Shaping a nanobody against Methylobacterium thioredoxin

The starting design is a nanobody that sets all three of its binding loops, CDR1 to CDR3, against a loop-rich face of thioredoxin from Methylobacterium.

The target sequence: MTIPSVTDATFQAEVLDTAAPVLLKLWAPWCGPCRAMNPVIEEVAAEYADEIAVRAANIEADPAIAERLAVRGIPLLVLFRDGAEVGRVSGVLSKTRVCVFIDGHLGSAE

The starting binder: QVQLVETGGGLVQPGGSLRLSCTASGFTDDYYVLTWYRQAPGKQRELVAVIYNNLNYTNYTDSVRGRFTISRDNTKNMVYLQMNSLKPEDTAVYYCNVYNYSSWGQGTQVTVSS

Folding the sequences together gives this model.
Amino acid sequence: MTIPSVTDATFQAEVLDTAAPVLLKLWAPWCGPCRAMNPVIEEVAAEYADEIAVRAANIEADPAIAERLAVRGIPLLVLFRDGAEVGRVSGVLSKTRVCVFIDGHLGSAE
Amino acid sequence: QVQLVETGGGLVQPGGSLRLSCTASGFTDDYYVLTWYRQAPGKQRELVAVIYNNLNYTNYTDSVRGRFTISRDNTKNMVYLQMNSLKPEDTAVYYCNVYNYSSWGQGTQVTVSS
Repeated sequence: MTIPSVTDATFQAEVLDTAAPVLLKLWAPWCGPCRAMNPVIEEVAAEYADEIAVRAANIEADPAIAERLAVRGIPLLVLFRDGAEVGRVSGVLSKTRVCVFIDGHLGSAE
Repeated sequence: QVQLVETGGGLVQPGGSLRLSCTASGFTDDYYVLTWYRQAPGKQRELVAVIYNNLNYTNYTDSVRGRFTISRDNTKNMVYLQMNSLKPEDTAVYYCNVYNYSSWGQGTQVTVSS
């Protein structure tokens, strides 16, 4: 399963102007740890397919995304809802940690 | 406040060694990538080496792999670049930074010539 890419040109439409929340994975070719996250993110995308959109951005190819998000290190996951960043988490994470991050920000509690 | 201060550059003959040091302080992120870049005359700034602050991982551009070693001391906010087997092609101003940070230090000049 391939996670759809977002570019500098499509970021507004595909990450900010969306009905569903968006989980954005930030990566670069020089980032070995980013590849370790690929299976985790693919599993999350499948599990949350009815709840969120999952996207990826190569910050070497599209540096304006990195600038506007003030990315200082990767792997990085940023969660967006209603056109705004609601949280971020970085590093090499288990599927459980990623799911807790998503669930915590999308809120099943009132 | 973010501070970036590079030292350790100089003039050296081919085959020689230098150790660059950098103070990189004031970054509040829990997770960031420390970098060395270089800029040769008439060229764009290029990434040389990366090291993560919280992960045991380094990477290098192909032209320096095996000759340069990046390291860090997080307790002193220091980043180092050990440069061995220096070549004239390594002549450049060397900069340290945190990845994607838009402000730069003055850099330190490394000149490799006979």

Residues are numbered sequentially along each chain, not by an antibody scheme. Every structure and binding effect described here is computed rather than measured.

In CDR1, binder Tyr31 lies across target Gly73, Ile74, Pro75, Ser90 and Gly91, while binder Val33 forms a backbone-to-backbone hydrogen bond with target Arg72. CDR2 gathers around target Trp30, Gly32 and Pro33. In CDR3, binder Tyr99 hydrogen-bonds to target Glu60, and binder Asn100 to the target backbone at Ala66 and Val71. Each round makes changes to the best binder so far, called the parent.

Problem 1: Is predicted binding gained or reduced with tyrosine 32 to arginine, valine 33 to isoleucine and asparagine 100 to lysine?

Solution: Greatly reduced, and the parent stays. No reliable bound structure emerges. All three original residues touch target Arg72, so two new positive charges may be repelled there, and lysine is unlikely to reproduce asparagine's hydrogen bonds to the target backbone.

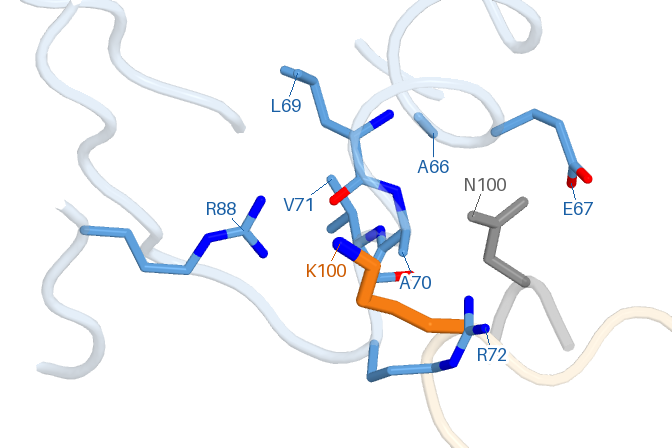
Asparagine 100 to lysine, overlaid on the parent's pose near target Ala66, Val71 and Arg72, with the old side chain gray, the new one orange and target residues blue. The close-ups each come from a single predicted structure, whose polar contacts are dashed; a bond that most other predictions lack is treated as absent in the text.

Problem 2: What do valine 98 to glutamate, tyrosine 99 to asparagine and tyrosine 101 to glutamate mean for target engagement?

Solution: Much weaker engagement is predicted, so the parent is kept. The variant's placement is uncertain. Plausibly it misses the nonpolar packing of binder Tyr99 on target Trp30 and Ile59, and nearby target Arg72 is not enough to make the added acids pay.

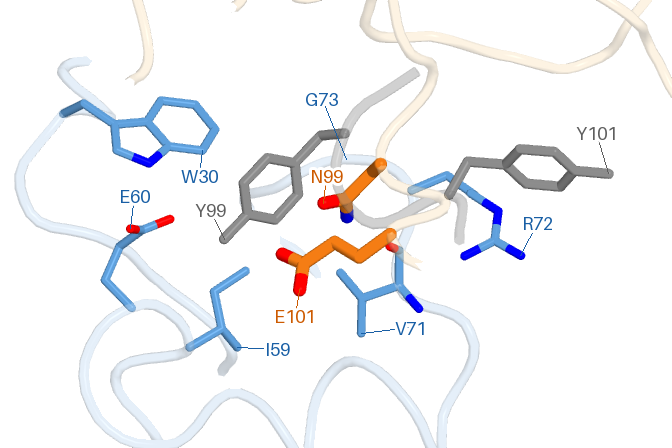
Tyrosine 99 to asparagine and tyrosine 101 to glutamate, overlaid on the parent's pose near target Trp30, Glu60 and Arg72.

Problem 3: Would tyrosine 57 to aspartate and tyrosine 99 to leucine make this binder worse or better?

Solution: Better, by prediction, and this becomes the parent. Binder Leu99 gives up the hydrogen bond to target Glu60 but keeps target Trp30 and Ile59 and adds Arg72, Gly73 and Ile74. Binder Asp57 retains only the contact with target Pro33. Broader packing may outweigh the lost hydrogen bonds, though neither change is tested alone.

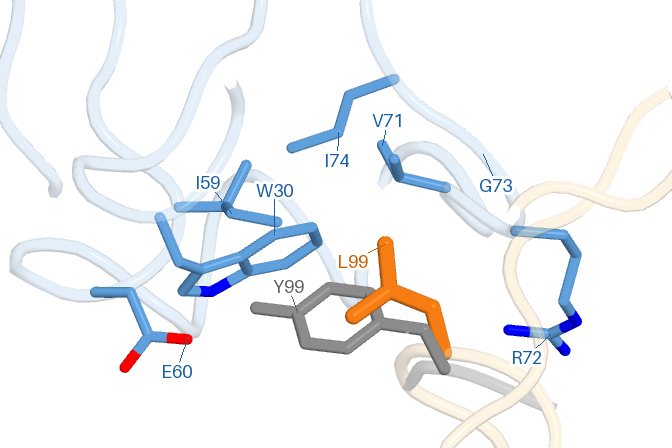
Tyrosine 99 to leucine among target Trp30, Ile59, Arg72 and Ile74.

Problem 4: Is modelled binding lower or higher after leucine 55 to phenylalanine, asparagine 56 to proline and serine 102 to lysine?

Solution: Lower, and the parent stands. Binder Phe55 extends from target Pro33 to Gly91 and Val92, and binder Lys102 gains a salt bridge to target Glu67, so the contacts do not explain the loss. Binder position 56 makes no lasting contact either way, but proline might strain CDR2.

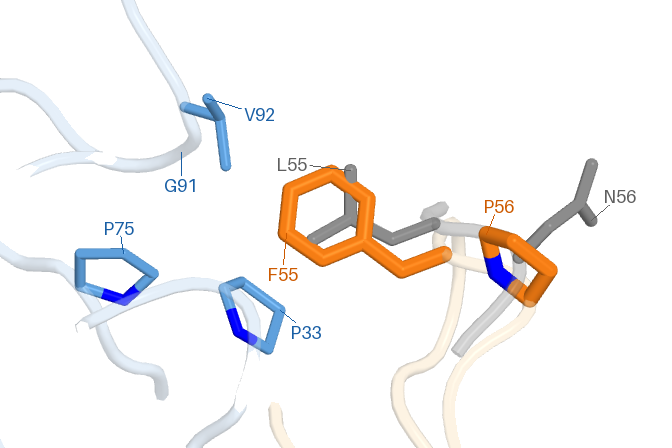
Leucine 55 to phenylalanine and asparagine 56 to proline, with target Pro33, Gly91 and Val92.

Problem 5: After asparagine 59 to methionine and leucine 99 to tyrosine, is the binder expected to attach better?

Solution: No, far less well, and both changes are dropped. The variant finds no dependable position. Methionine lacks the amide with which binder Asn59 bonds to the backbone of target Trp30, and tyrosine may not reproduce leucine's broad packing in this parent.

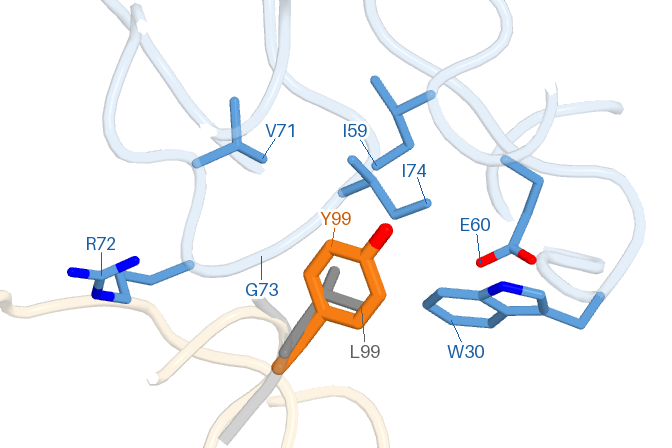
Leucine 99 to tyrosine near target Trp30, Ile59 and Glu60.

Problem 6: Is computed binding gained or reduced with valine 33 to leucine, tyrosine 52 to isoleucine and tyrosine 101 to asparagine?

Solution: Gained, and all three changes carry forward. Binder Leu33 and Ile52 both reach target Ile74 while staying on target Trp30, and Leu33 preserves the backbone pairing with target Arg72. Binder Asn101 hydrogen-bonds to that arginine, which tyrosine only grazes. Aliphatic side chains seem to suit the nonpolar patch, and a small amide its polar edge.

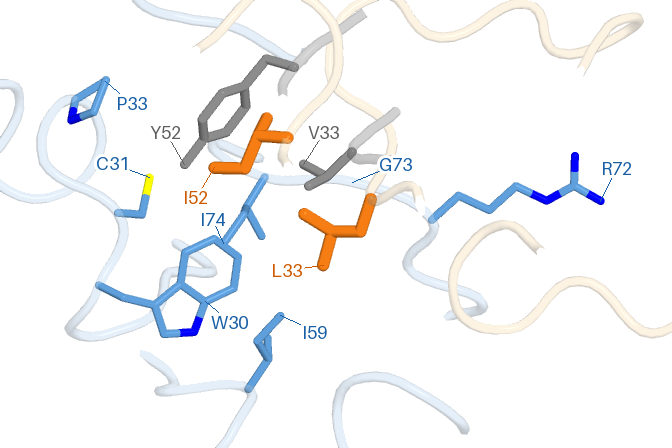
Valine 33 to leucine and tyrosine 52 to isoleucine beside target Trp30, Cys31 and Ile74.

Problem 7: What follows for engagement from tyrosine 32 to glutamine, leucine 33 to glutamine and threonine 58 to serine?

Solution: Much weaker engagement is predicted, leaving the parent in place. No trustworthy complex forms in the model. Binder Tyr32 and Thr58 hardly meet the target, so the likeliest cost is putting a polar amide where binder Leu33 presses on target Trp30 and Ile74.

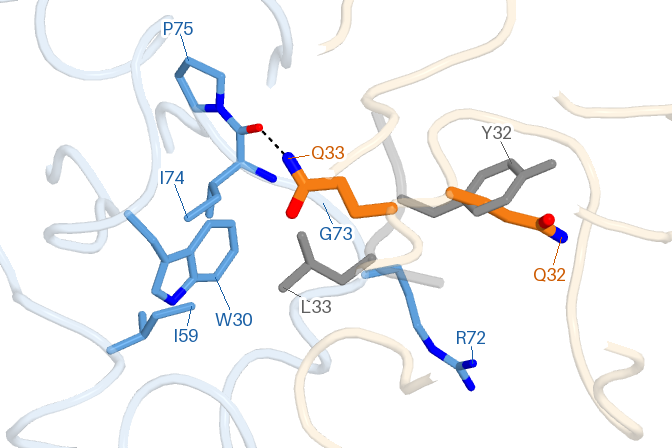
Leucine 33 to glutamine and tyrosine 32 to glutamine near target Trp30, Arg72 and Ile74.

Problem 8: Would tyrosine 32 to alanine, isoleucine 52 to arginine and leucine 55 to phenylalanine make binding worse or better?

Solution: Far worse in the prediction, so the parent remains. Binder Arg52 gains target Pro33 but loses Trp30, and binder Phe55 lets go of Pro33. Binder position 32 stays marginal. A charge inside this nonpolar patch is probably costly.

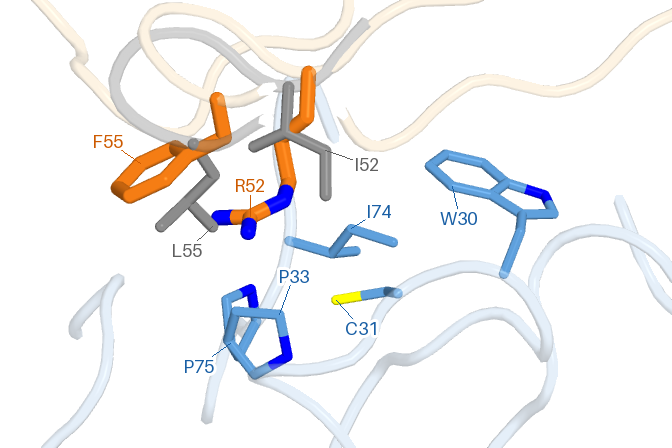
Isoleucine 52 to arginine and leucine 55 to phenylalanine, with target Trp30, Pro33 and Ile74.

Problem 9: Is predicted binding lower or higher after phenylalanine 27 to glutamate, isoleucine 52 to methionine and asparagine 100 to tryptophan?

Solution: Much lower, and nothing is kept. The new contacts cannot be read with confidence. Tryptophan probably forfeits the hydrogen bonds from binder Asn100 to target Ala66 and Val71, while methionine may fit target Trp30 and Ile74 less snugly. Binder Phe27 has little contact to lose.

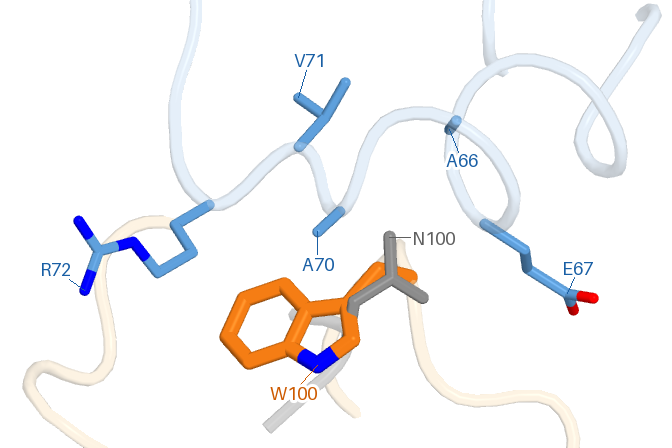
Asparagine 100 to tryptophan beside target Ala66, Ala70 and Val71.

Problem 10: After leucine 33 to isoleucine, isoleucine 52 to glutamate and leucine 99 to asparagine, does the modelled binder attach better?

Solution: No, much less well, and the parent holds. The variant has no convincing bound arrangement. Binder Ile52 packs against target Trp30, Cys31 and Ile74, and binder Leu99 against target Val71 and Arg72, so making both polar likely weakens that packing.

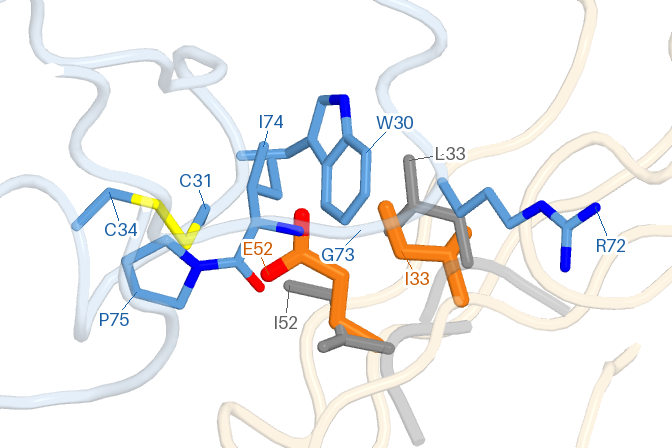
Leucine 33 to isoleucine and isoleucine 52 to glutamate, overlaid on the parent's pose near target Trp30, Cys31 and Ile74.

Problem 11: Is expected binding gained or reduced with phenylalanine 27 to tryptophan, aspartate 57 to histidine and asparagine 59 to alanine?

Solution: Sharply reduced, so the parent continues. How the variant sits is unresolved. In the parent, binder Asp57 hydrogen-bonds to the backbone of target Gly32, binder Asn59 bonds to target Glu60, and both lean on target Trp30. Losing these polar anchors could account for the fall.

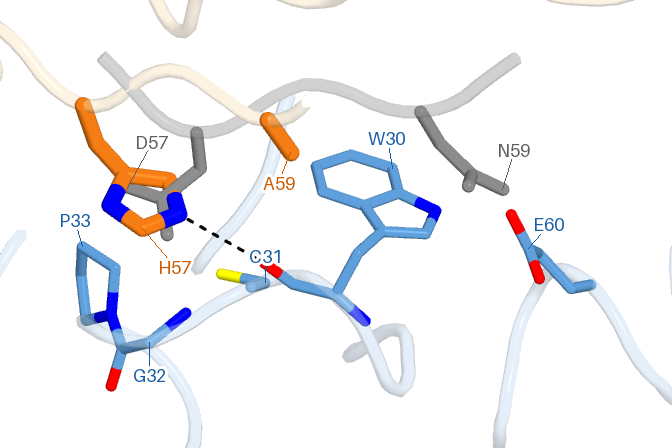
Aspartate 57 to histidine and asparagine 59 to alanine near target Trp30, Gly32 and Glu60.

Problem 12: What is the consequence for engagement of isoleucine 52 to leucine, leucine 55 to phenylalanine and threonine 58 to lysine?

Solution: Stronger engagement is predicted, making this the parent. Binder Leu52 trades target Trp30 and Cys31 for Pro33 and keeps Ile74. Binder Phe55 stays on target Pro33, and binder Lys58 remains peripheral. The benefit may be indirect, since binder Tyr31 gains packing on target Pro33 and Ile74, and binder Asp29 a hydrogen bond to target Ser90.

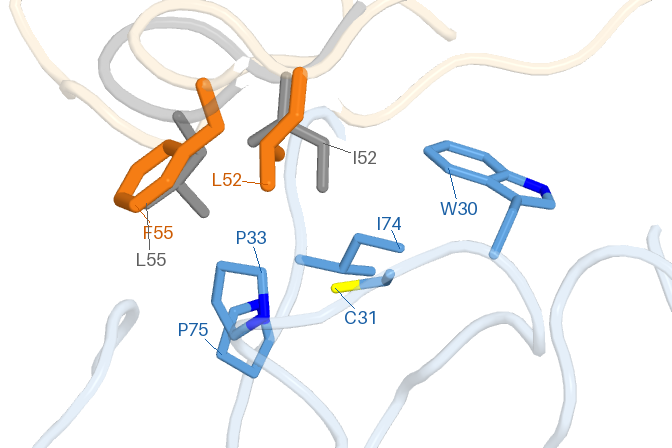
Isoleucine 52 to leucine and leucine 55 to phenylalanine beside target Trp30, Pro33 and Ile74.

Problem 13: Would tyrosine 31 to leucine, aspartate 57 to leucine and asparagine 100 to alanine give a worse binder or a better one?

Solution: Far worse, as computed, and the parent is retained. Binder Tyr31 spans target Pro33, Ile74, Pro75, Gly91 and Val92, whereas leucine reaches only target Ser90. Binder Leu57 and Ala100 still pack, but all three positions lose their hydrogen bonds to the target backbone, suggesting that nonpolar contact alone is insufficient.

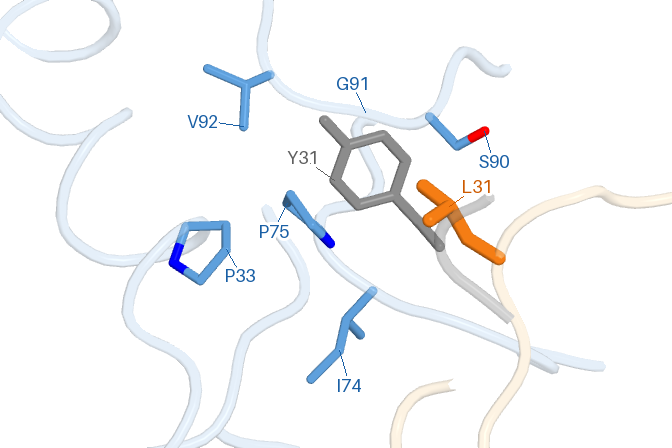
Tyrosine 31 to leucine, with target Ile74, Pro75, Ser90 and Val92.

Problem 14: Is computed binding lower or higher after threonine 28 to asparagine and leucine 52 to isoleucine?

Solution: Neither; it is essentially the same, and the parent stays. Binder position 28 has no persistent contact in either form. Binder Ile52 keeps target Pro33 and exchanges Ile74 for Trp30 and Cys31, apparently an even trade.

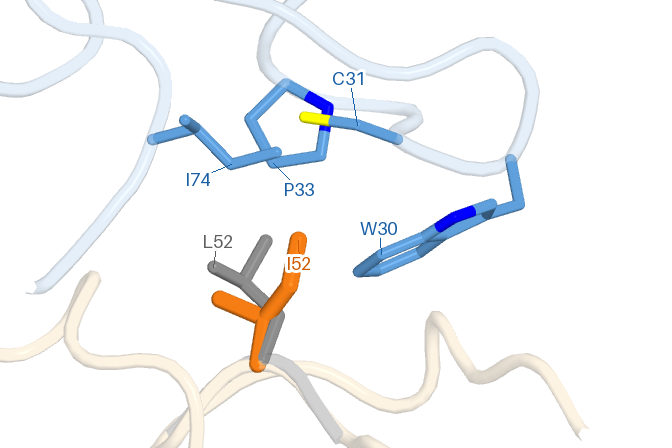
Leucine 52 to isoleucine among target Trp30, Cys31, Pro33 and Ile74.

Problem 15: After aspartate 29 to glutamate and asparagine 59 to tyrosine, is the binder predicted to attach better?

Solution: No, far less well, so neither change is kept. Binder Glu29 loses the hydrogen bond to target Ser90, although binder Tyr59 still engages target Trp30 and Glu60. Binder Tyr31, Leu52 and Leu99 each lose a contact too, hinting that the larger side chains shift the whole fit.

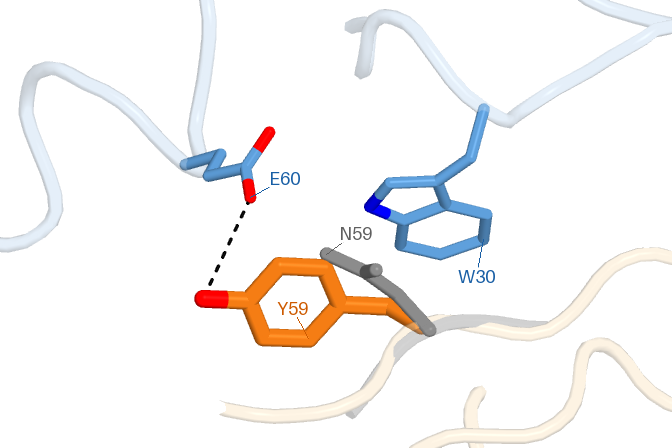
Asparagine 59 to tyrosine beside target Trp30 and Glu60.

Problem 16: How does engagement respond to tyrosine 32 to alanine, leucine 99 to tyrosine and asparagine 101 to glycine?

Solution: Essentially no change is predicted, and the parent stands. All three positions loosen their hold on target Arg72. Perhaps in compensation, binder Tyr99 meets target Ile59 and Ala66, and the backbone of binder Asn100 bonds to the arginine. Tyrosine at 99 is therefore tolerable here, despite round 5.

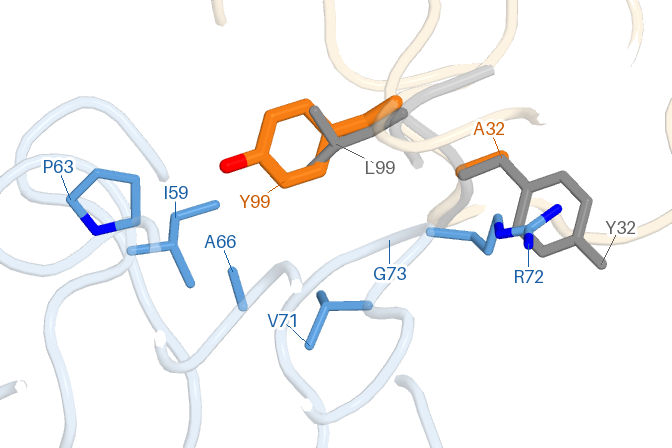
Leucine 99 to tyrosine and tyrosine 32 to alanine near target Ile59, Ala66 and Arg72.

Problem 17: Would tyrosine 32 to aspartate, leucine 33 to phenylalanine and valine 98 to tyrosine make binding worse or better?

Solution: Much worse, by prediction, and the parent remains. The variant cannot be placed reliably. All three parent residues contact target Arg72, and binder Leu33 also fits against target Trp30, Gly73 and Ile74, so two new rings may overcrowd this region.

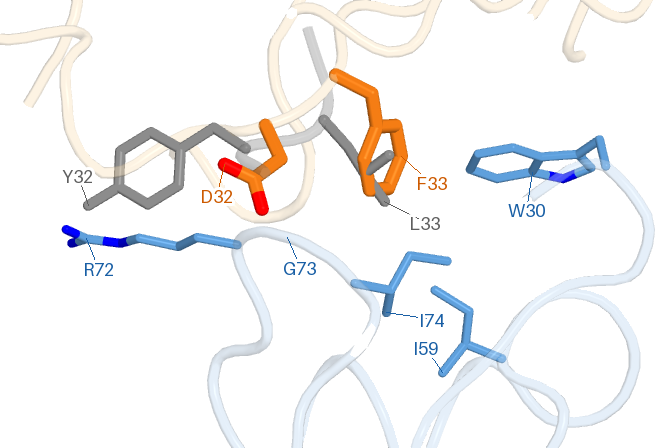
Leucine 33 to phenylalanine and tyrosine 32 to aspartate near target Trp30, Arg72 and Ile74.

Problem 18: Is modelled binding lower or higher after tyrosine 31 to leucine, valine 50 to tyrosine and aspartate 57 to proline?

Solution: Far lower, and the changes are discarded. No clear binding mode appears. As in round 13, binder Tyr31 and Asp57 are both replaced, probably sacrificing their bonds to the target backbone. Tyrosine may also be too large where binder Val50 meets target Trp30.

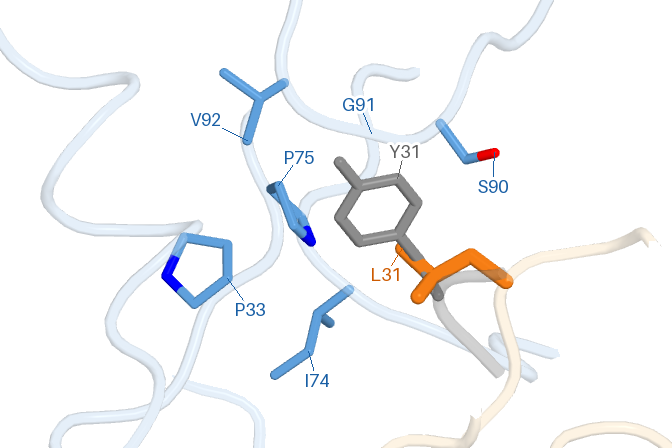
Tyrosine 31 to leucine, overlaid on the parent's pose near target Pro33, Ile74 and Val92.

Problem 19: After tyrosine 32 to alanine and leucine 52 to isoleucine, is the binder expected to attach better?

Solution: No, about as before, so the parent is kept. Binder Ala32 only brushes target Arg72, where tyrosine packs, and binder Ile52 again swaps target Ile74 for Trp30 and Cys31. Together with round 14, this suggests the ring at 32 contributes little.

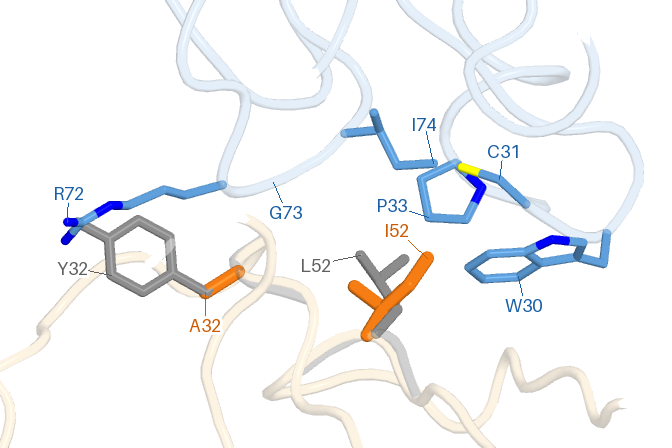
Leucine 52 to isoleucine and tyrosine 32 to alanine, with target Trp30, Pro33 and Arg72.

The best design comes from round 12 and is predicted to bind far better than the start. From rounds 3, 6 and 12 it carries Leu33, Leu52, Phe55, Asp57, Lys58, Leu99 and Asn101.

Its sequence: QVQLVETGGGLVQPGGSLRLSCTASGFTDDYYLLTWYRQAPGKQRELVAVILNNFNDKNYTDSVRGRFTISRDNTKNMVYLQMNSLKPEDTAVYYCNVLNNSSWGQGTQVTVSS

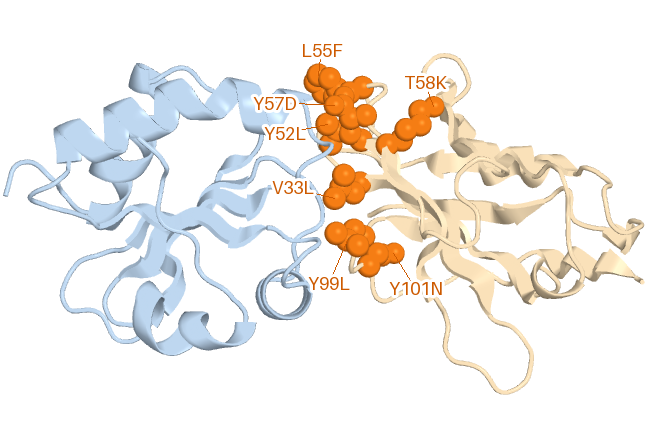
The whole final complex, with the target pale blue, the binder pale orange and side chains that differ from the start as orange spheres.

Because the changes come in groups, each position's preference is an inference. The predictions favor medium-sized nonpolar side chains around target Trp30, Pro33 and Ile74: leucine at binder position 33, which also pairs its backbone with target Arg72, valine at 50, and leucine or isoleucine at 52. Leucine or phenylalanine can serve at binder position 55, and leucine or tyrosine at 99, depending on their neighbours.

Around that core, they favor hydrogen bonds: binder Tyr31 to target Ile74 and Val92, binder Asp57 to target Gly32, binder Asn59 to target Glu60, and binder Asn100 to target Ala66 and Val71. Binder positions 32 and 101 tolerate small residues. In the binder, the predictions disfavor charge at 52, polar or aromatic side chains at 33, asparagine at 99, added bulk at 50 or 98, and replacing the hydrogen-bonding residues at 31, 57, 59 and 100.